Scientist: The target is an Arm DNA-binding domain-containing protein from Pseudomonadota, possibly just one domain of it: MRLTDIAVKNAKPSEKPTKISDGKGLYLLVHPNGSKYWQAAYRFDGKQKVYSIGTYPAVSLAEARTSLLEMKSLLASGIDPLQQKRL

The starting design is a 90-residue minibinder: DDDFEDDLPDRLFLIMAIAMSVTNRLIAEGLAGAEGPGRRRAARRAYRLIRRKARERGLSEDETEQVIDNVILMAGLDPAEVWRAYDAAQ

Co-folded model of the target and the binder:
């Protein structure tokens, strides 16, 4: 809804890292070296946390959104997604 | 390499700044994306850098684990090897 595939592809690196929201806690982080990372901000046990999803383009926008939903399903079950990823 | 000026909570900003700093150091040392036998060496080096930063900045275990999670992604490290190094030090 907020990001499109074209916007993700064309996101420009700068001298500073940038973070572009897709909504619902999903972000594209653009590193100054041009690398692009999918991240999700979430809350667990009253703490705000950040979870790494994957890299673009290996993980598409659609796939990042699916991963976000899977993460939220874990949260709804009372499971910290970060701890689950470790297993 | 730490210009997150958004409304992120201060602790999330710090976590991300540390993760990027460690990642940049690993890239400079030629350890990012290590494959084969080099994966364990890169993972051990990454954890030592993260541990040092965590101690310097007073990170909790939860915060240190978030840094680890992000460094694994950003630097292309083997998750099993990095978590093994972390767990062995606990």
């Amino acid at each position: 809804m907020r990001l499109t595939d074209i916007a993700v592809k064309n996101a420009k690196p700068s001298e500073k890292p940038t973070k572009i929201s897709d909504g619902k806690g999903l972000y594209l982080l653009v590193h100054p070296n041009g690398s692009k990372y999918w991240q999700a901000a979430y809350r667990f046990d009253g703490k705000q946390k950040v979870y790494s999803i994957g890299t673009y383009p290996a993980v598409s926008l659609a796939e990042a959104r699916t991963s976000l939903l899977e993460m939220k399903s874990l949260l709804a079950s009372g499971i910290d997604p970060l701890q689950q990823k470790r297993l | 390499d730490d210009d997150f000026e958004d409304d992120l909570p201060d602790r999330l900003f710090l976590i991300m700044a540390i993760a990027m700093s460690v990642t940049n150091r690993l890239i400079a040392e030629g350890l990012a994306g290590a494959e084969g036998p080099g994966r364990r060496r890169a993972a051990r080096r990454a954890y030592r850098l993260i541990r040092r930063k965590a101690r310097e900045r007073g990170l909790s275990e939860d915060e240190t684990e978030q840094v680890i999670d992000n460094v694994i992604l950003m630097a292309g490290l083997d998750p099993a090897e990095v978590w093994r190094a972390y767990d062995a030090a606990q």

Where do they meet?

Colleague: Mostly on the target's strands, around K19, Y37, Q39 and K47 to T55, and on a helix bearing L82, K85 and R86. The binder presents its opening loop and helices 1, 3 and 4. All structures and binding effects here are predictions, not measurements. Each mutant is compared with the parent sequence, the best design up to that point.

Scientist: Take L12F, I27R and R57N. In the binder, L12 on helix 1 rests against target Q48 and K49, I27 grazes target N33, and R57 has no lasting contact.

Colleague: The combination is computed to be favorable and becomes the parent sequence. F12 reaches target K19, L29, Q39 and V50, while R27 brushes target N33 and Y37, and N57 stays clear. The ring plausibly covers the strand surface better, though the credit can't be divided.

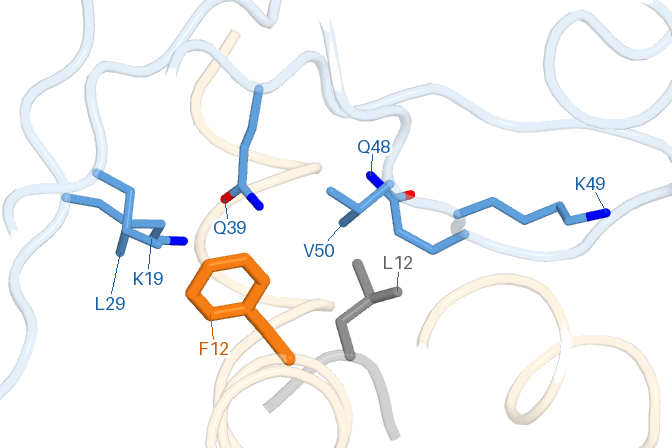
L12F beside target K19, L29, Q39, Q48, K49 and V50, with the old side chain gray, the new one orange and target residues blue. Only one of the repeated predictions is pictured each time, with dashes for its possible hydrogen bonds; the text goes by what most predictions agree on, which may be fewer bonds.

Scientist: What about E65W? This helix 3 glutamate hydrogen-bonds to target Q83 and forms a salt bridge with target R86.

Colleague: The modelled interaction gets much weaker. Tryptophan leans on the same residues but makes neither bond, and binder F12 loses target K19. A bulky neutral ring seems a poor exchange for charge pairing.

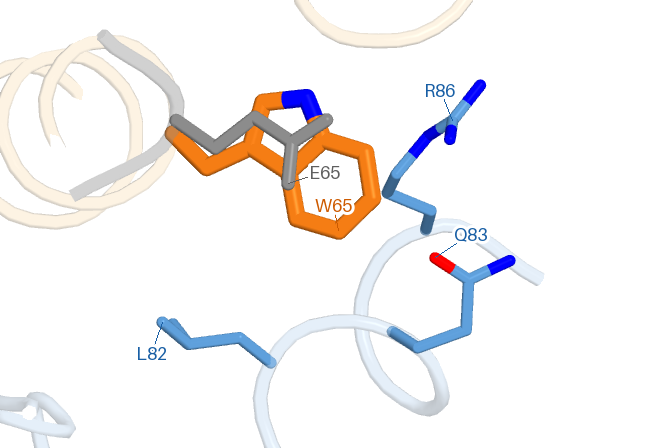
E65W with target L82, Q83 and R86.

Scientist: And Y86P, in helix 4? The binder's tyrosine only skims target R86.

Colleague: It is predicted to impair binding severely. Proline makes no lasting contact, and neighboring binder D87 loses its salt bridge to target R86. Lacking a backbone NH, proline probably distorts the helix that positions that acid.

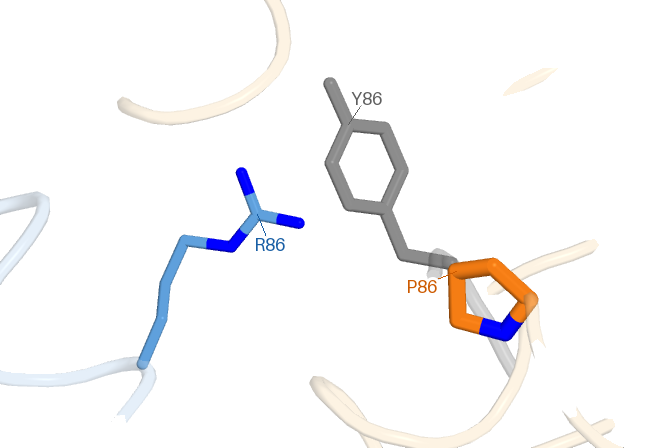
Y86P with target R86.

Scientist: Suppose we combine E5D, F12L and K53E. The binder's loop residue E5 hydrogen-bonds to target Y27, F12 covers target K19, L29, Q39 and V50, and K53 is off the interface.

Colleague: That mutant is inferior by the score. D5 bonds to target Y27 through its backbone, E53 stays clear, and L12 reaches only target K49 and V50. The reduced coverage fits a preference for phenylalanine, without isolating it.

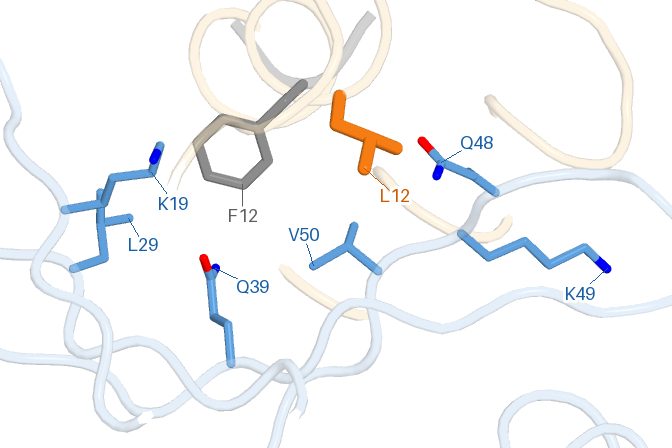
F12L with target K19, L29, Q39, Q48, K49 and V50.

Scientist: How does I18V fare? The isoleucine sits in helix 1, with no persistent target contact.

Colleague: The modelled interaction gets stronger, so V18 is carried forward. Valine makes no contact either, and binder M16 loses its hold on target Q39. The contacts don't explain the gain.

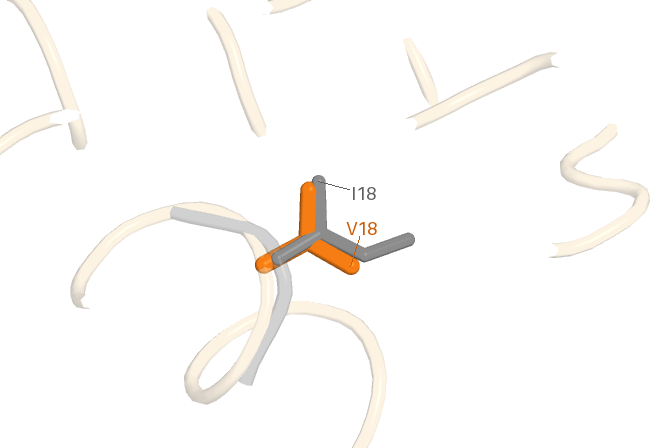
I18V, with no target residue near enough to draw.

Scientist: Consider E5D, T64V, D78P and A85V, spread over the binder's loops and helices 3 and 4. None of the old residues now touches the target consistently.

Colleague: Together they are predicted to improve binding, and all join the parent sequence. D5 just reaches target R43, and the others stay away. An effect on the binder's own shape is possible, but no single substitution can be credited.

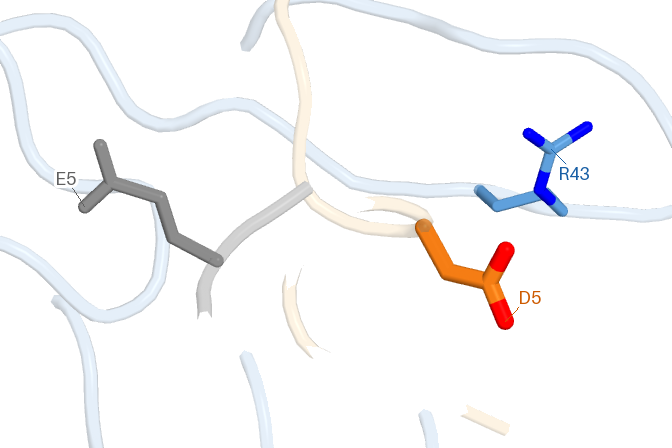
E5D with target R43, the old binder overlaid on the new pose.

Scientist: What of N24D in helix 1? The asparagine bonded to target H31 at the start, but has no stable contact in this parent sequence.

Colleague: This mutant is superior by the score and is kept. The binder's D24 makes no contact itself, yet its D5 settles against target G23 and K24, hydrogen-bonding to the K24 backbone. Extra negative charge may suit this lysine-rich surface, although any effect is indirect.

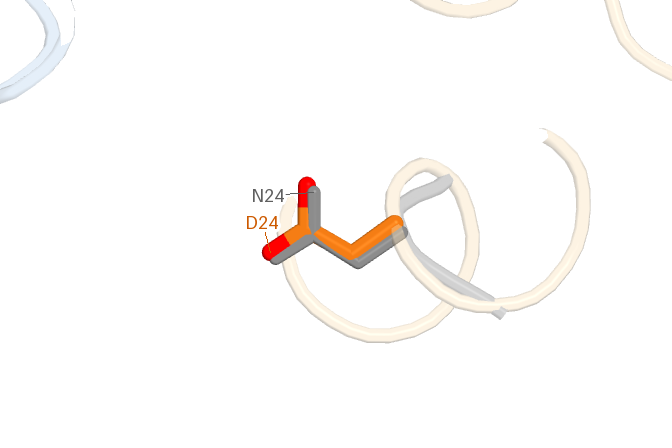
N24D, with no target residue within drawing range.

Scientist: Then D69S, in helix 3. The aspartate hydrogen-bonds to target S52 through side chain and backbone, lies against L82, and pairs with K85.

Colleague: It is computed to be strongly unfavorable. Serine only grazes those residues, and a new bond from binder N70 to target S52 doesn't make up for it. Aspartate's reach and charge apparently let it join the target's strand and helix at once.

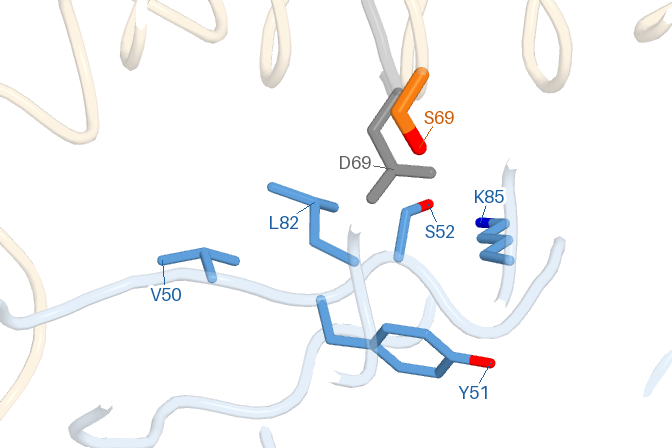
D69S with target V50, Y51, S52, L82 and K85.

Scientist: Nearby is Q66Y. The glutamine lies along target K49 and V50 and hydrogen-bonds to the V50 backbone.

Colleague: The modelled interaction gets weaker. Tyrosine keeps those neighbors and adds target L82, but its hydrogen bond goes to the backbone of target Q48 instead. A well-placed amide at the strand edge may matter more than added surface.

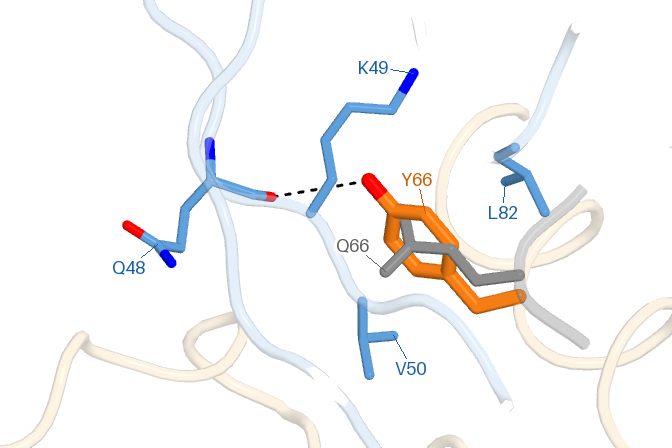
Q66Y with target Q48, K49, V50 and L82.

Scientist: What happens with L8W, R27V, L73T and W83E? Binder L8 nestles among target K19, Y27, A41 and V50, and R27 brushes target N33 and Y37. Binder L73 covers target Y37, S52 and G54, and W83 rests on target R86.

Colleague: The mutant is far inferior by the score, and the pose moves. W8 and E83 keep the old partners, but V27 loses touch. T73 bonds to target S52 and stays by G54 while giving up Y37. Lost hydrophobic cover or crowding by W8 could contribute; they can't be separated.

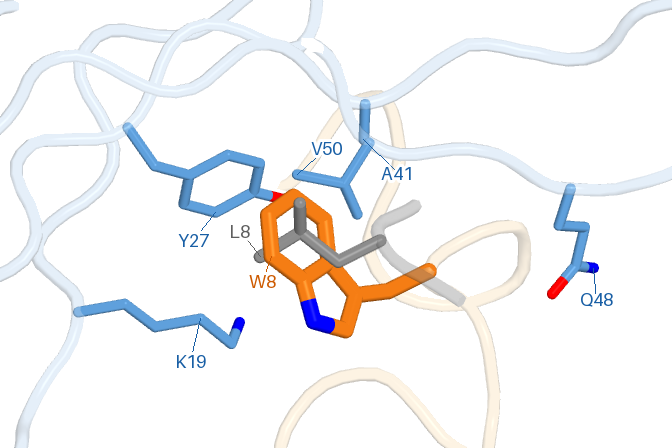
L8W with target K19, Y27, A41, Q48 and V50.

Scientist: Take D5Y, P9Q and F13L. Binder D5 touches target G23 and K24, P9 lies over target Q48 to V50, and F13 over target P17 to K19.

Colleague: The set is predicted to impair binding greatly. Y5 has no lasting contact, Q9 and L13 touch only target K19, and binder L8 loses target K19 and Y27. The opening loop seems to rearrange, perhaps for want of proline's rigidity, though any of these substitutions could be responsible.

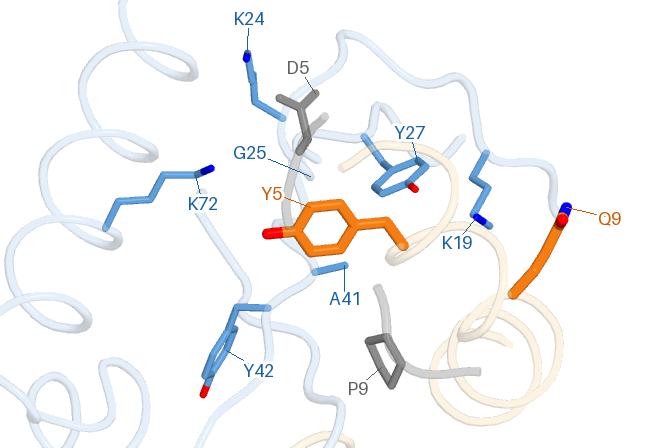
D5Y and P9Q with target K19, K24, G25, Y27, A41, Y42 and K72, the old binder overlaid on the new pose.

Scientist: And D1N, Q66F, N70W and W83Q? Binder D1 is free, Q66 bonds to the target's V50 backbone, N70 bonds to target Q39, and W83 leans on target R86.

Colleague: They are computed to be highly unfavorable. No reliable arrangement of the complex emerges, so new contacts can't be read. Replacing helix 3's hydrogen-bonding amides with large rings is a plausible cause, but an unproven one.

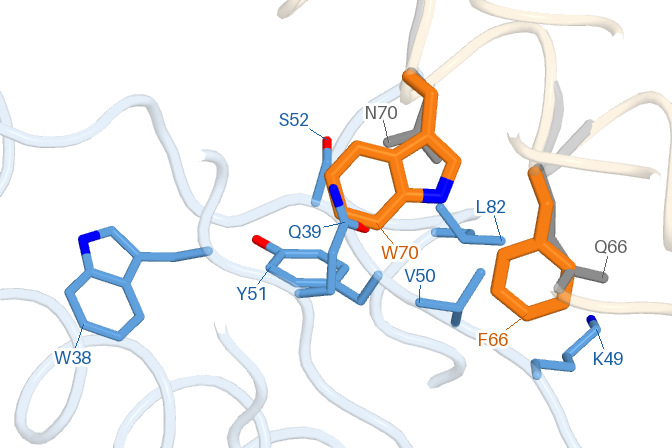
N70W and Q66F overlaid on the earlier design's pose, with target W38, Q39, K49, V50, Y51, S52 and L82.

Scientist: How about D5S, F12A, R27H and L73F? On the target, the old residues meet G23 and K24, the patch around L29, the N33 and Y37 pair, and the Y37, S52 and G54 surface, respectively.

Colleague: The modelled interaction gets far weaker, with a displaced pose. S5 bonds through its backbone to target Y27, A12 scarcely reaches target V50, H27 loses contact, and F73 adds target T55. Stripping away the ring at position 12 is a likely cost, though it isn't tested alone.

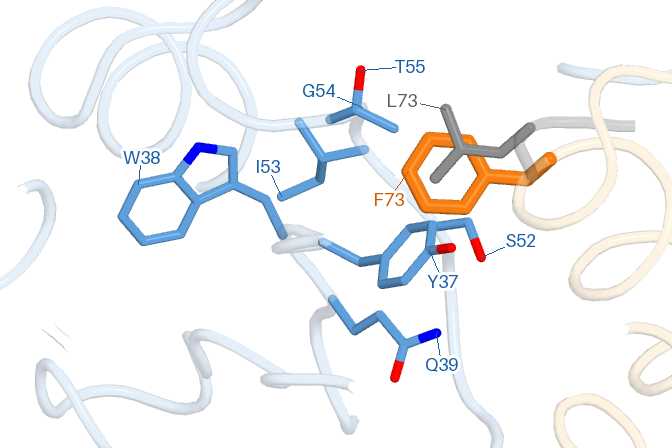
L73F with target Y37, W38, Q39, S52, I53, G54 and T55.

Scientist: What does R27N do by itself? The binder's arginine only brushes target N33 and Y37.

Colleague: It is inferior by the score. Asparagine makes no regular contact, and binder D5 lets go of target G23 and K24. Arginine's length may help at the rim, but such light contacts are a thin explanation.

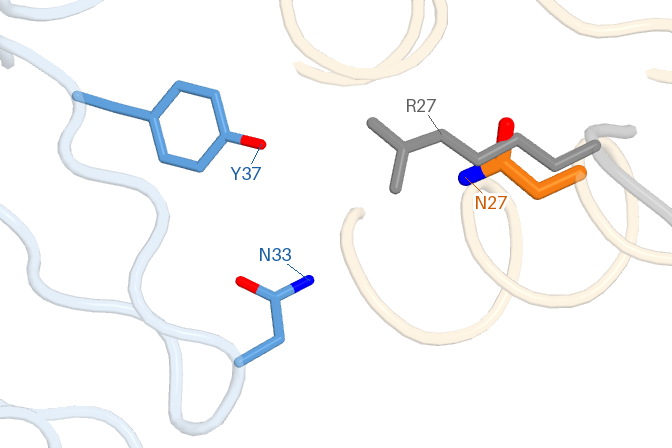
R27N with target N33 and Y37.

Scientist: And D62N, in helix 3? The aspartate forms salt bridges with target K47 and K49.

Colleague: That substitution is predicted to impair binding. Asparagine hydrogen-bonds to target K49 but loses K47 and the salt bridges. Since the side chains are nearly the same shape, charge is probably what counts.

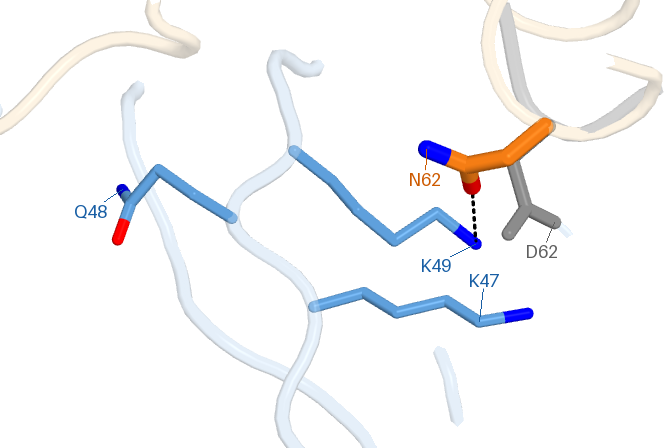
D62N with target K47, Q48 and K49.

Scientist: Back in helix 1, what about M16F? The methionine currently fits against target L29 and Q39.

Colleague: It is computed to be very unfavorable. Phenylalanine keeps target L29 and reaches P17 and Y37, but loses Q39, and binder D5 slips off target G23 and K24. A rigid ring may fit poorly where a flexible chain can adapt.

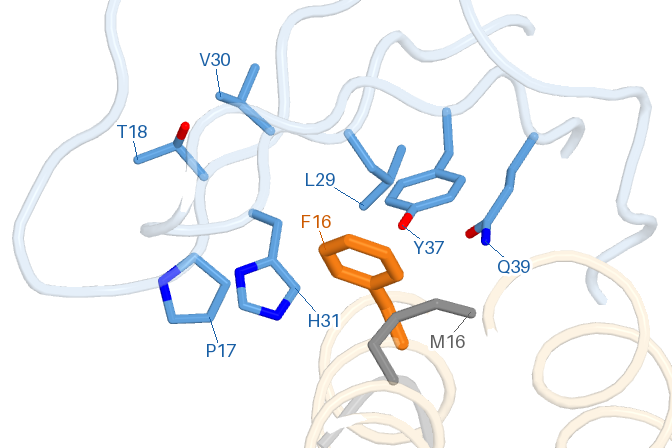
M16F with target P17, T18, L29, V30, H31, Y37 and Q39.

Scientist: Consider D10P. This loop aspartate, just before helix 1, makes only glancing contact with target Q48.

Colleague: The mutant is markedly inferior by the score. Proline grazes the same residue, while binder D5 loses its contacts. The local contacts explain little; a backbone constrained by consecutive prolines, or the lost charge, might be responsible.

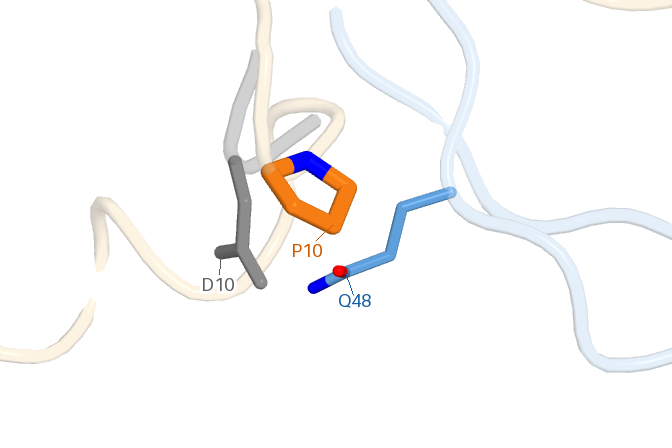
D10P with target Q48.

Scientist: What about D5M alone? The aspartate sits against target G23 and K24 and bonds to the K24 backbone.

Colleague: Predicted binding is essentially unchanged, and the parent sequence stays. Methionine just skims target Q48, while binder D6 leaves target A41 for K24 and G25. The neighboring acid seems to stand in, so losing D5's contacts needn't explain the other mutants' setbacks.

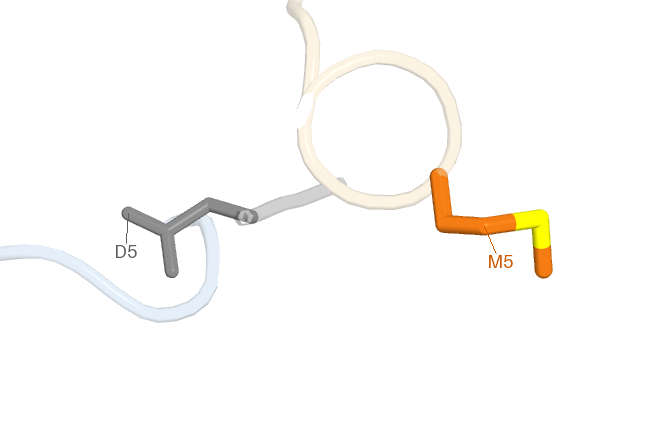
D5M, with the old binder overlaid on the new pose and no target residue close enough to draw.

Scientist: And L8Y? The loop leucine is tucked among target K19, Y27, A41 and V50.

Colleague: The modelled interaction gets much weaker. Tyrosine leaves that patch for target Q48, and binder D5, D6 and P9 lose contacts too. Leucine probably anchors the loop. Size alone may not be the issue, since tryptophan stays in the patch, albeit in another poorly scoring mutant.

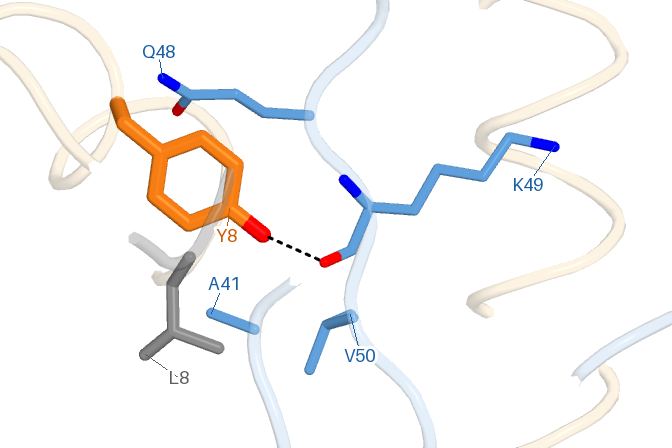
L8Y with target A41, Q48, K49 and V50, the old binder overlaid on the new pose.

Scientist: Which design comes out best overall?

Colleague: The one carrying E5D, L12F, I18V, N24D, I27R, R57N, T64V, D78P and A85V. It is far superior to the start by the score, with a confidently predicted interface: DDDFDDDLPDRFFLIMAVAMSVTDRLRAEGLAGAEGPGRRRAARRAYRLIRRKARENGLSEDEVEQVIDNVILMAGLPPAEVWRVYDAAQ

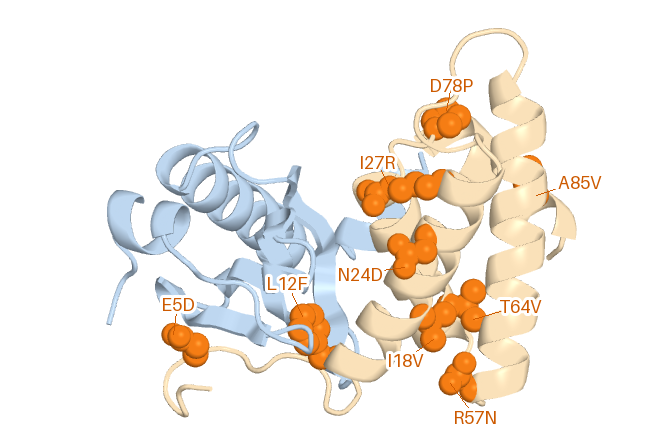
The final complex, with the target pale blue, the binder pale orange and side chains that differ from the start as orange spheres.

Scientist: So what does this target want from a binder?

Colleague: The predictions favor hydrophobic cover on its strands and acids facing its basic residues. Binder L8 and M16 fit the surface around target Y27, L29 and V50. They are supported by P9, F12, F13 and L73, whose evidence comes only from combined substitutions.

In helix 3, the predictions favor acidic D62 for target K47 and K49, E65 for target R86, and D69 for target S52 and K85. Binder Q66 offers an amide to the target's V50 backbone, and N70 one to target Q39. Binder D87 also pairs with target R86, and arginine beats asparagine at binder position 27.

The predictions argue against neutralizing helix 3's interface acids, putting aromatic rings at binder positions 8, 16, 65 or 66, and placing proline at 10 or 86. Position 5 tolerates methionine, and V18 and D24 are favored without touching the target.